Biochemist: The target is DivK, a bacterial response regulator involved in polar differentiation. Its sequence is MSKTRVLIVEDEPNIVESLSFILQRADFDIDTALDGAEALWRLHRQSYSALILDLMLPGISGFDVLRSIRSDKVLENLPVIVLTAKGQAADRKAAEATGATAFVTKPFSNEDVVERVRKLTGG

The starting binder is this nanobody: EVQLVESGGGLVQPGGSLTLSCAASGFTIGDYVAAWYRQAPGKKRELVAYINGQGFTVYMKSVKGRFTISRDNAKNSVYLQMNSLRAEDTAVYYCAAPNSLTRAEYWGQGTLVTVSS

In silico complex, binder last:
Amino acid sequence: MSKTRVLIVEDEPNIVESLSFILQRADFDIDTALDGAEALWRLHRQSYSALILDLMLPGISGFDVLRSIRSDKVLENLPVIVLTAKGQAADRKAAEATGATAFVTKPFSNEDVVERVRKLTGG
Amino acid sequence: EVQLVESGGGLVQPGGSLTLSCAASGFTIGDYVAAWYRQAPGKKRELVAYINGQGFTVYMKSVKGRFTISRDNAKNSVYLQMNSLRAEDTAVYYCAAPNSLTRAEYWGQGTLVTVSS
Repeated sequence: MSKTRVLIVEDEPNIVESLSFILQRADFDIDTALDGAEALWRLHRQSYSALILDLMLPGISGFDVLRSIRSDKVLENLPVIVLTAKGQAADRKAAEATGATAFVTKPFSNEDVVERVRKLTGG
Repeated sequence: EVQLVESGGGLVQPGGSLTLSCAASGFTIGDYVAAWYRQAPGKKRELVAYINGQGFTVYMKSVKGRFTISRDNAKNSVYLQMNSLRAEDTAVYYCAAPNSLTRAEYWGQGTLVTVSS
């Protein structure tokens, strides 16, 4: 019996470790991608129940990742939780317009992240 | 048998152009994402360009505006048109496709592009 699988797309190693730890303890399977190119590749190799996406990625932007997801008939309904920093109201508005499902502001609480992921994955 | 075969690489002067081709066999490439990657000597393989099944394209920053990925489903092929080539574009270029139905990934053997005066 497989666990619900979540992809974390974030280039900051400490954030990736923290999110992975929090969600693995909450009984999720976790894959990670450090940039948008890796994220796009992983999204087409296997199914995920949700994506946690930092828009500020090196190389291919998180906005391009989100646009790619929403333009793909297989992925268009994938829940996407965007990680935002305080003071990034313009990025939040743009991400909402591009199709982000939910937002978590950095720094985040463990409980908020787990609750958001559970609500969006039904688990 | 699933294969991706690249062609069109070669030696070109800075500012020149090349068209790379990737012919797929054993599966229908138009049903999947296709991408071009490149690897320069001593460097990591990096995504150059990506096209999804609906025609949405993504490019790495350094090639945006100079390179164009396209697909011809009638020929079961993907192309990379490379314009305004620079020395830093020198690399082996690989055609790649993930296959979500089988959870497999397919890679070509690569075609060398050398940009040198």

Where does it sit?

Structural biologist: On a mostly helical surface, including target W41, H44 and R45 and a second stretch from D64 to K73. Numbering runs sequentially along each chain, with no antibody scheme. All structures and outcomes here come from computational prediction rather than an assay.

Biochemist: The first mutant swaps Q to E at position 54 and E to Y at position 105. Q54 hydrogen-bonds to the target's K73 backbone, while E105 bonds to its W41 and touches R45. Is the binder likely to be stickier?

Structural biologist: No, it is predicted to be far less sticky, with no reliable placement. Losing those hydrogen bonds may be responsible. The starting design remains our template.

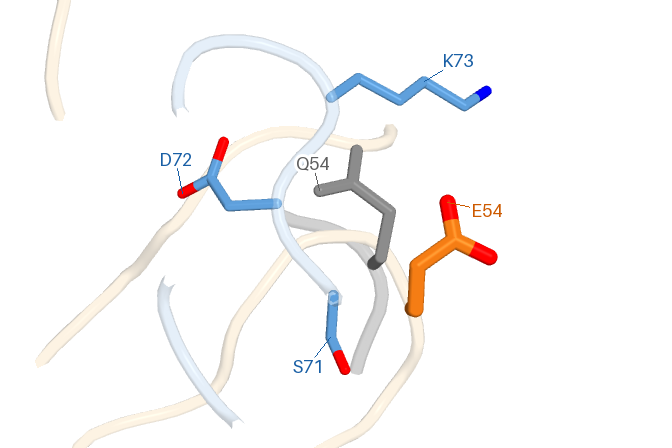
Q to E at position 54 near target S71, D72 and K73, with the old side chain gray, the new orange and target residues blue. These views use one predicted model apiece and draw its polar contacts as dashes; only those that persist from model to model count as bonds in the text.

Biochemist: Take V to S at position 33 and N to S at position 99. V33 rests against target H44, which N99 only grazes. Does this mutant outperform the template?

Structural biologist: No, it is predicted to underperform. Its placement is uncertain, but serine probably covers the histidine ring less well than valine.

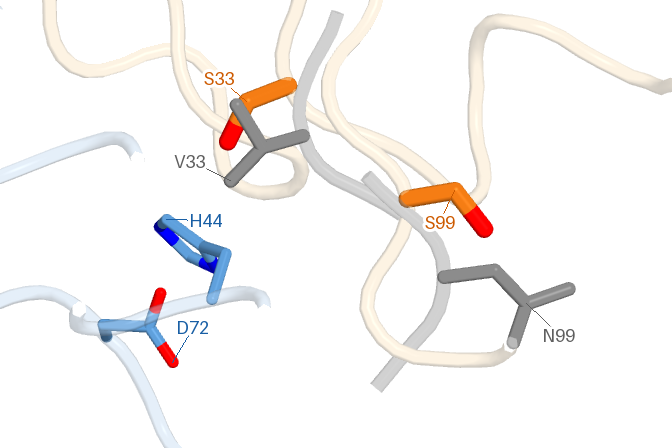
V to S at position 33 and N to S at position 99, with target H44 and D72.

Biochemist: What about Q to H at position 54 with Y to F at position 59? Q54 bonds to target K73, and Y59 brushes target I60. Is that a better binder?

Structural biologist: No, a far poorer one in the prediction, without a dependable pose. Histidine may miss glutamine's backbone bond, though either swap could be responsible.

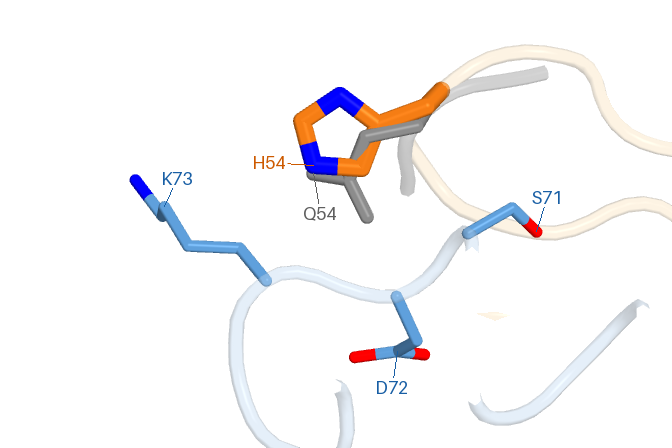
Q to H at position 54, with target S71, D72 and K73.

Biochemist: F56 lies against target R67, S68 and S71, and R103 skims target R45, Q46 and S47. Does F to I at position 56 with R to K at position 103 improve or spoil binding?

Structural biologist: It spoils predicted binding badly. No clear arrangement emerges; perhaps isoleucine cannot replace a flat ring against that helix.

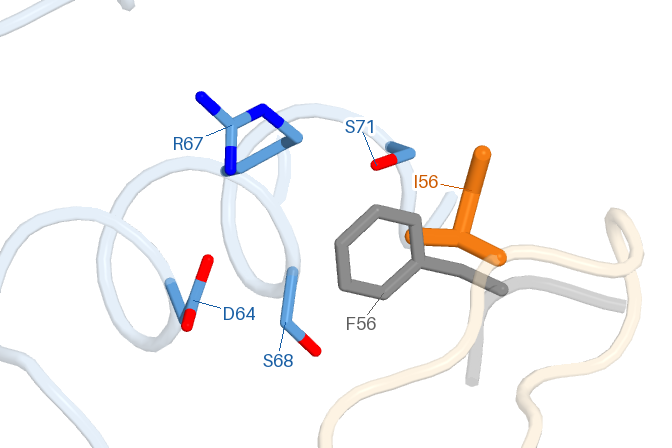
F to I at position 56, with target D64, R67, S68 and S71.

Biochemist: Next is Q to E at position 54 with P to L at position 98. Q54 bonds to target K73, and P98 touches target W41 and H44. Likely stickier?

Structural biologist: Yes, predicted to be far stickier, and it becomes the template. L98 keeps proline's contacts and also reaches target R45, while E54 touches K73 without the backbone bond. Binder A35 gains contact with target W41 as binder Y37 loses it. Leucine probably fills the space better, and glutamate may suit the nearby lysine, but neither swap is isolated.

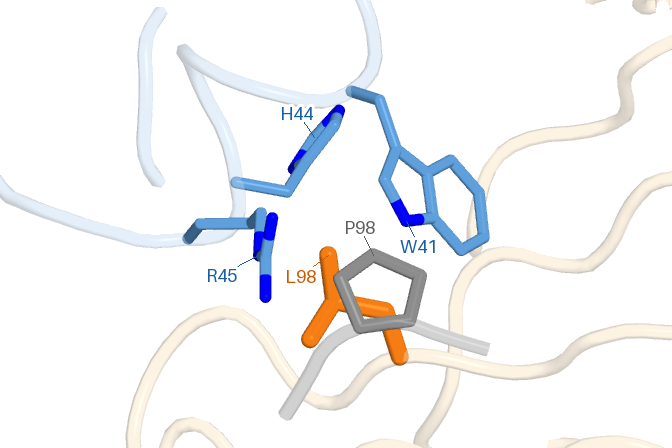
P to L at position 98, with target W41, H44 and R45.

Biochemist: Now E to Q at position 54, beside target K73, and F to I at position 56, against target R67, S68 and S71. Does this outperform the new template?

Structural biologist: No, it is expected to underperform severely, and has no trustworthy pose. Both mutants with isoleucine here fare badly, which suggests the ring matters.

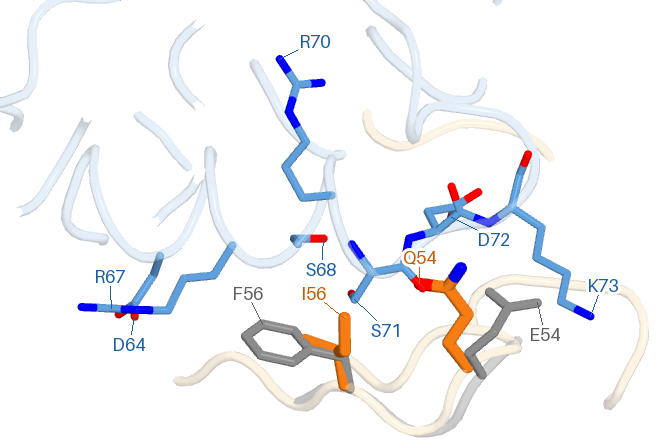
F to I at position 56 and E to Q at position 54, laid onto the earlier pose near target R67, S68, S71 and K73.

Biochemist: V58 nestles among target L40, I60 and D64, and A97 grazes target W41. Does V to Y at position 58 with A to H at position 97 make a better binder?

Structural biologist: No, a far poorer one as modelled, with no settled placement. Tyrosine may be too large for valine's niche, though histidine could contribute.

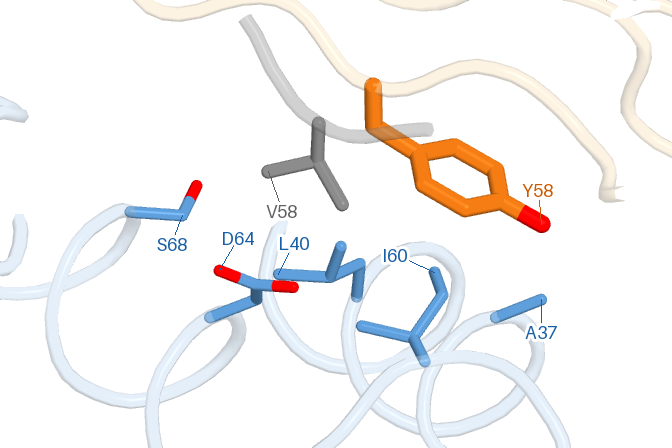
V to Y at position 58, with target L40, I60 and D64.

Biochemist: Consider F to S at position 56 and R to K at position 103. F56 covers the target's R67 helix; R103 now bonds to the target's R45 backbone and S47. Is binding improved or spoiled?

Structural biologist: Badly spoiled, by prediction. The pose is unresolved, but serine gives up the ring's surface and lysine offers fewer hydrogen-bonding options, so both plausibly hurt.

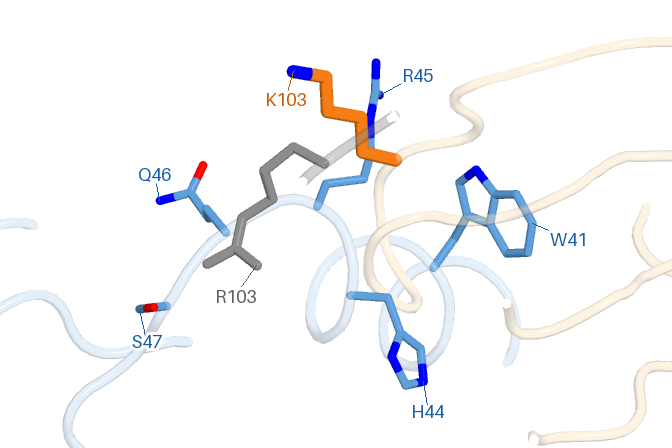
R to K at position 103, laid onto the earlier pose near target R45, Q46 and S47.

Biochemist: How about A to F at position 97 and L to R at position 101? A97 hardly meets target W41, and L101 leans on target V74. Is this likely stickier?

Structural biologist: Yes, it is predicted to be stickier, and both swaps enter the template. F97 still only grazes W41, and R101 keeps the V74 contact, presumably through its hydrocarbon stem. Binder K61 and K64 lose bonds to target G59 and D64, so the contacts don't explain the gain.

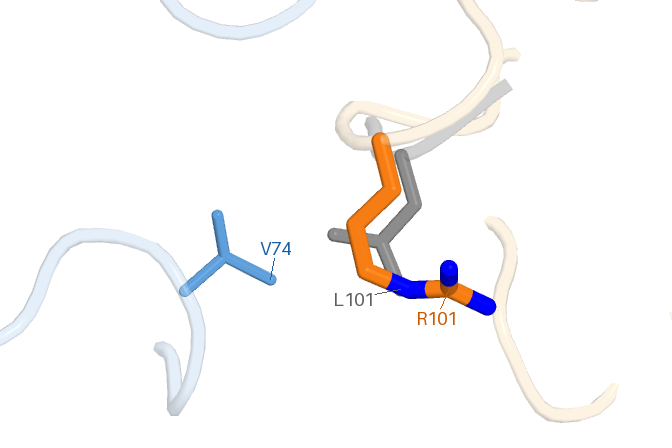
L to R at position 101, with target V74.

Biochemist: Then F to T at position 56, against target R67, S68 and S71, and F to Q at position 97, at the edge of target W41. Does this mutant outperform the template?

Structural biologist: No, its computed binding falls far short. T56 hydrogen-bonds to S71 but loses the ring's packing, while Q97 remains marginal. One polar bond apparently cannot replace broad coverage.

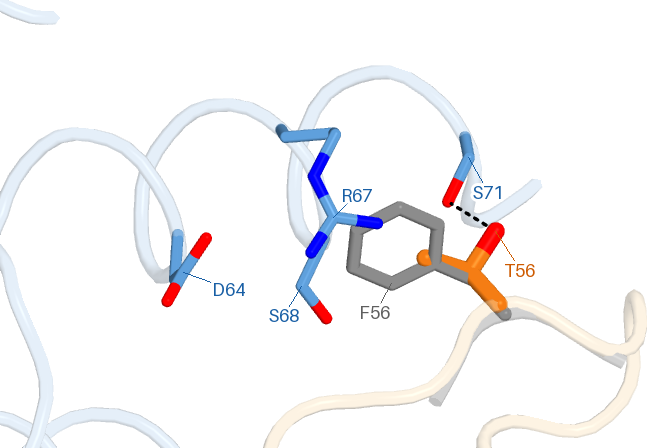
F to T at position 56, with target D64, R67, S68 and S71.

Biochemist: Y50 touches target L40 and bonds to H44; R103 bonds to the target's R45 backbone and lies along R45 and Q46. Does Y to W at position 50 with R to S at position 103 give a better binder?

Structural biologist: No, a far poorer one is predicted. W50 touches L40 and H44 without the hydrogen bond, and S103 bonds to R45 but loses the packing. Binder V33, A35 and A96 also leave target W41, suggesting a disturbed fit.

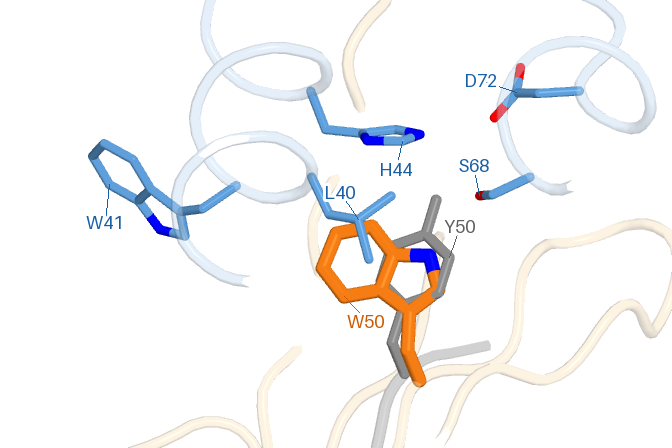
Y to W at position 50, with target L40, W41 and H44.

Biochemist: Take E to N at position 54 and F to A at position 97. E54 touches target K73 near the like-charged D72, and F97 brushes target W41. Does this improve or spoil binding?

Structural biologist: It tends to spoil it in the prediction. N54 bonds to the target's S71 backbone but leaves K73, while A97 still brushes W41. Losing the lysine contact may outweigh relief from repulsion.

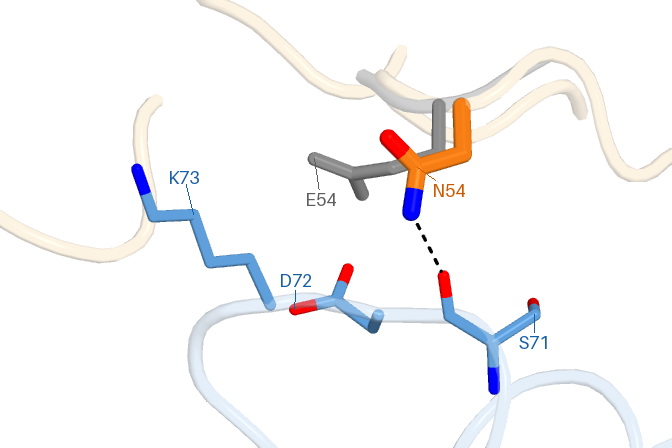
E to N at position 54, with target S71, D72 and K73.

Biochemist: V33 and A96 both touch target W41, and V33 also meets H44. Is V to L at position 33 with A to R at position 96 likely stickier?

Structural biologist: No, far less sticky as modelled. L33 keeps only H44. R96 touches W41 but brings positive charge near target R45, and binder E105 loses its bond to W41. Crowding and repulsion are plausible causes.

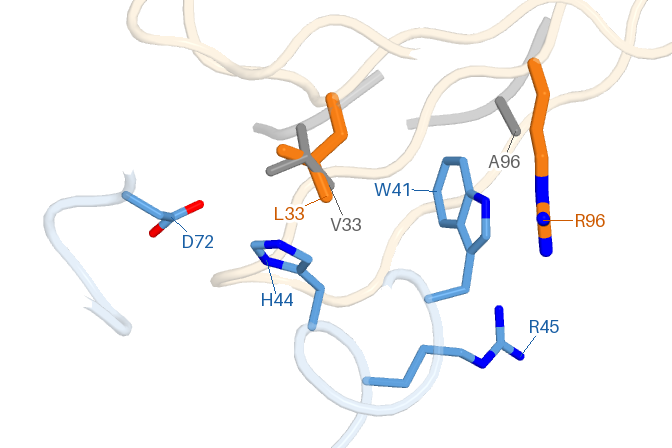
V to L at position 33 and A to R at position 96, with target W41, H44 and R45.

Biochemist: What of E to Q at position 54, touching target K73, with F to V at position 56, spanning target R67, S68 and S71? Does it outperform the template?

Structural biologist: No, it is predicted to underperform greatly. Q54 retains K73, but V56 reaches only S71, again pointing toward the missing ring.

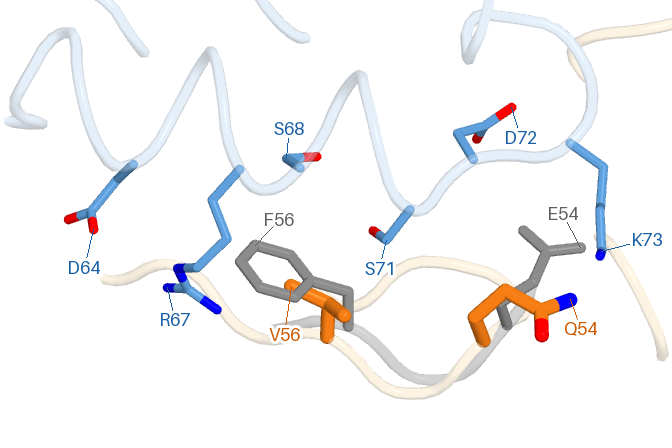
F to V at position 56 and E to Q at position 54, with target R67, S68, S71 and K73.

Biochemist: D31 forms a salt bridge with target K73, and L98 contacts target W41, H44 and R45. Is the mutant with D to W at position 31 and L to S at position 98 a better binder?

Structural biologist: No, it is computed to be far poorer. W31 finds no steady partner, and S98 touches only W41. The lost charge pair and reduced nonpolar packing could both matter.

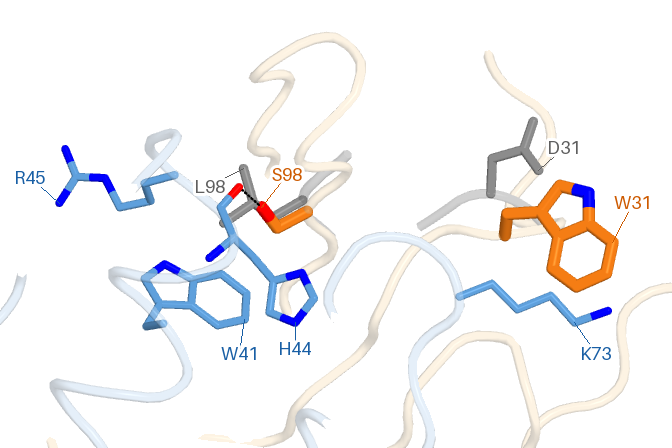
L to S at position 98 and D to W at position 31, with target W41, H44, R45 and K73.

Biochemist: Now G to V at position 53, which has no steady target contact, and F to A at position 97, which skims target W41. Does that improve or spoil binding?

Structural biologist: It seems to do neither in the prediction, so the template stays. Neither position changes its contacts. This hints that F97 is dispensable, and that R101 and N54 drove their mutants' earlier gain and loss, although V53 could mask an effect.

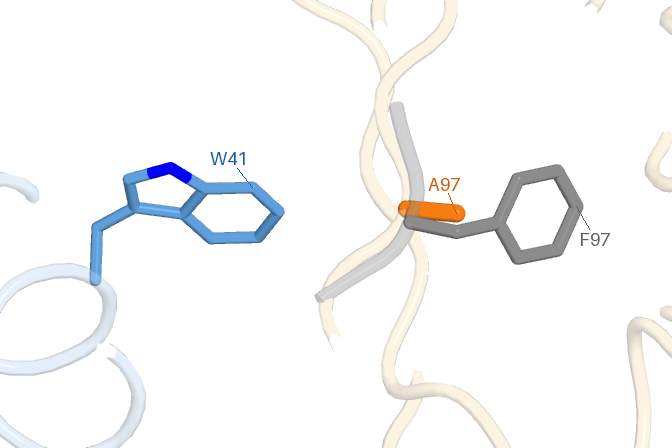
F to A at position 97, with target W41.

Biochemist: S100 bonds to target H44 and touches V74, while R103 bonds to the target's R45 backbone. Is S to I at position 100 with R to Y at position 103 likely stickier?

Structural biologist: No, it is expected to be far less sticky. Both residues still contact the target, and Y103 bonds to its S47 backbone, but the original hydrogen bonds vanish. Binder V33, A35 and A96 lose target W41, so the added bulk may shift the fit.

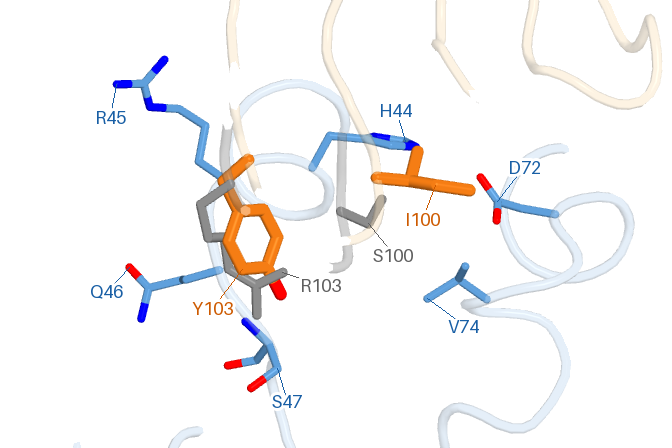
R to Y at position 103 and S to I at position 100, with target H44, R45, S47 and V74.

Biochemist: Consider F to N at position 56, against target R67, S68 and S71, and V to I at position 58, among target L40, I60 and D64. Does it outperform the template?

Structural biologist: No, predicted binding is far weaker. I58 keeps valine's contacts, whereas N56 scarcely reaches R67 and S71, making the lost ring the likelier cause.

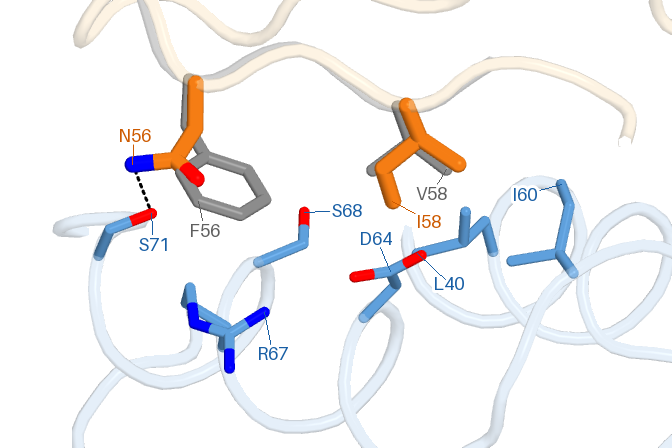
V to I at position 58 and F to N at position 56, with target L40, I60, R67 and S71.

Biochemist: Which design is best overall?

Structural biologist: The template carrying E54, F97, L98 and R101, predicted to bind far better than the start, with a confidently modelled interface: EVQLVESGGGLVQPGGSLTLSCAASGFTIGDYVAAWYRQAPGKKRELVAYINGEGFTVYMKSVKGRFTISRDNAKNSVYLQMNSLRAEDTAVYYCAFLNSRTRAEYWGQGTLVTVSS

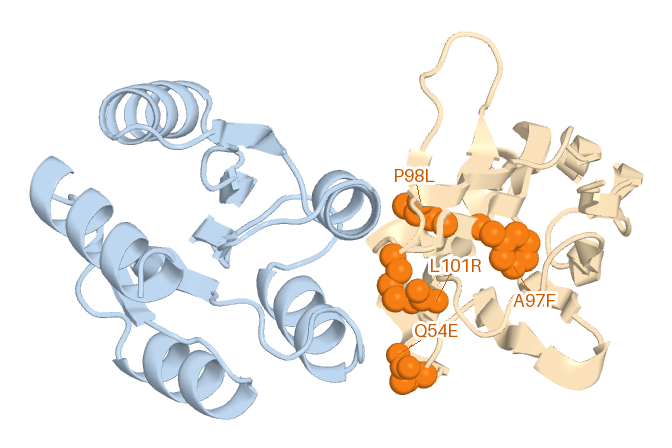
The whole final complex, with the target pale blue, the binder pale orange and side chains that differ from the start as orange spheres.

Biochemist: What does this target want from a binder?

Structural biologist: The predictions favor nonpolar cover around target W41 and H44, from compact V33, A35 and A96 and the longer L98. They also favor an aromatic ring at binder position 56 against target R67, S68 and S71, with a modest aliphatic residue at 58. Around that core, binder Y50 and S100 hydrogen-bond to target H44, and R103 to the target's R45 backbone. The binder's acidic E105 meets target W41 and R45, while its D31 and E54 meet target K73.

Because the swaps come in pairs, individual preferences are inferences. Still, the predictions argue against removing the ring at 56, shrinking 98, crowding 33 or 58, putting positive charge at 96, or trading the hydrogen bonds at 50, 100, 103 and 105 for bulk.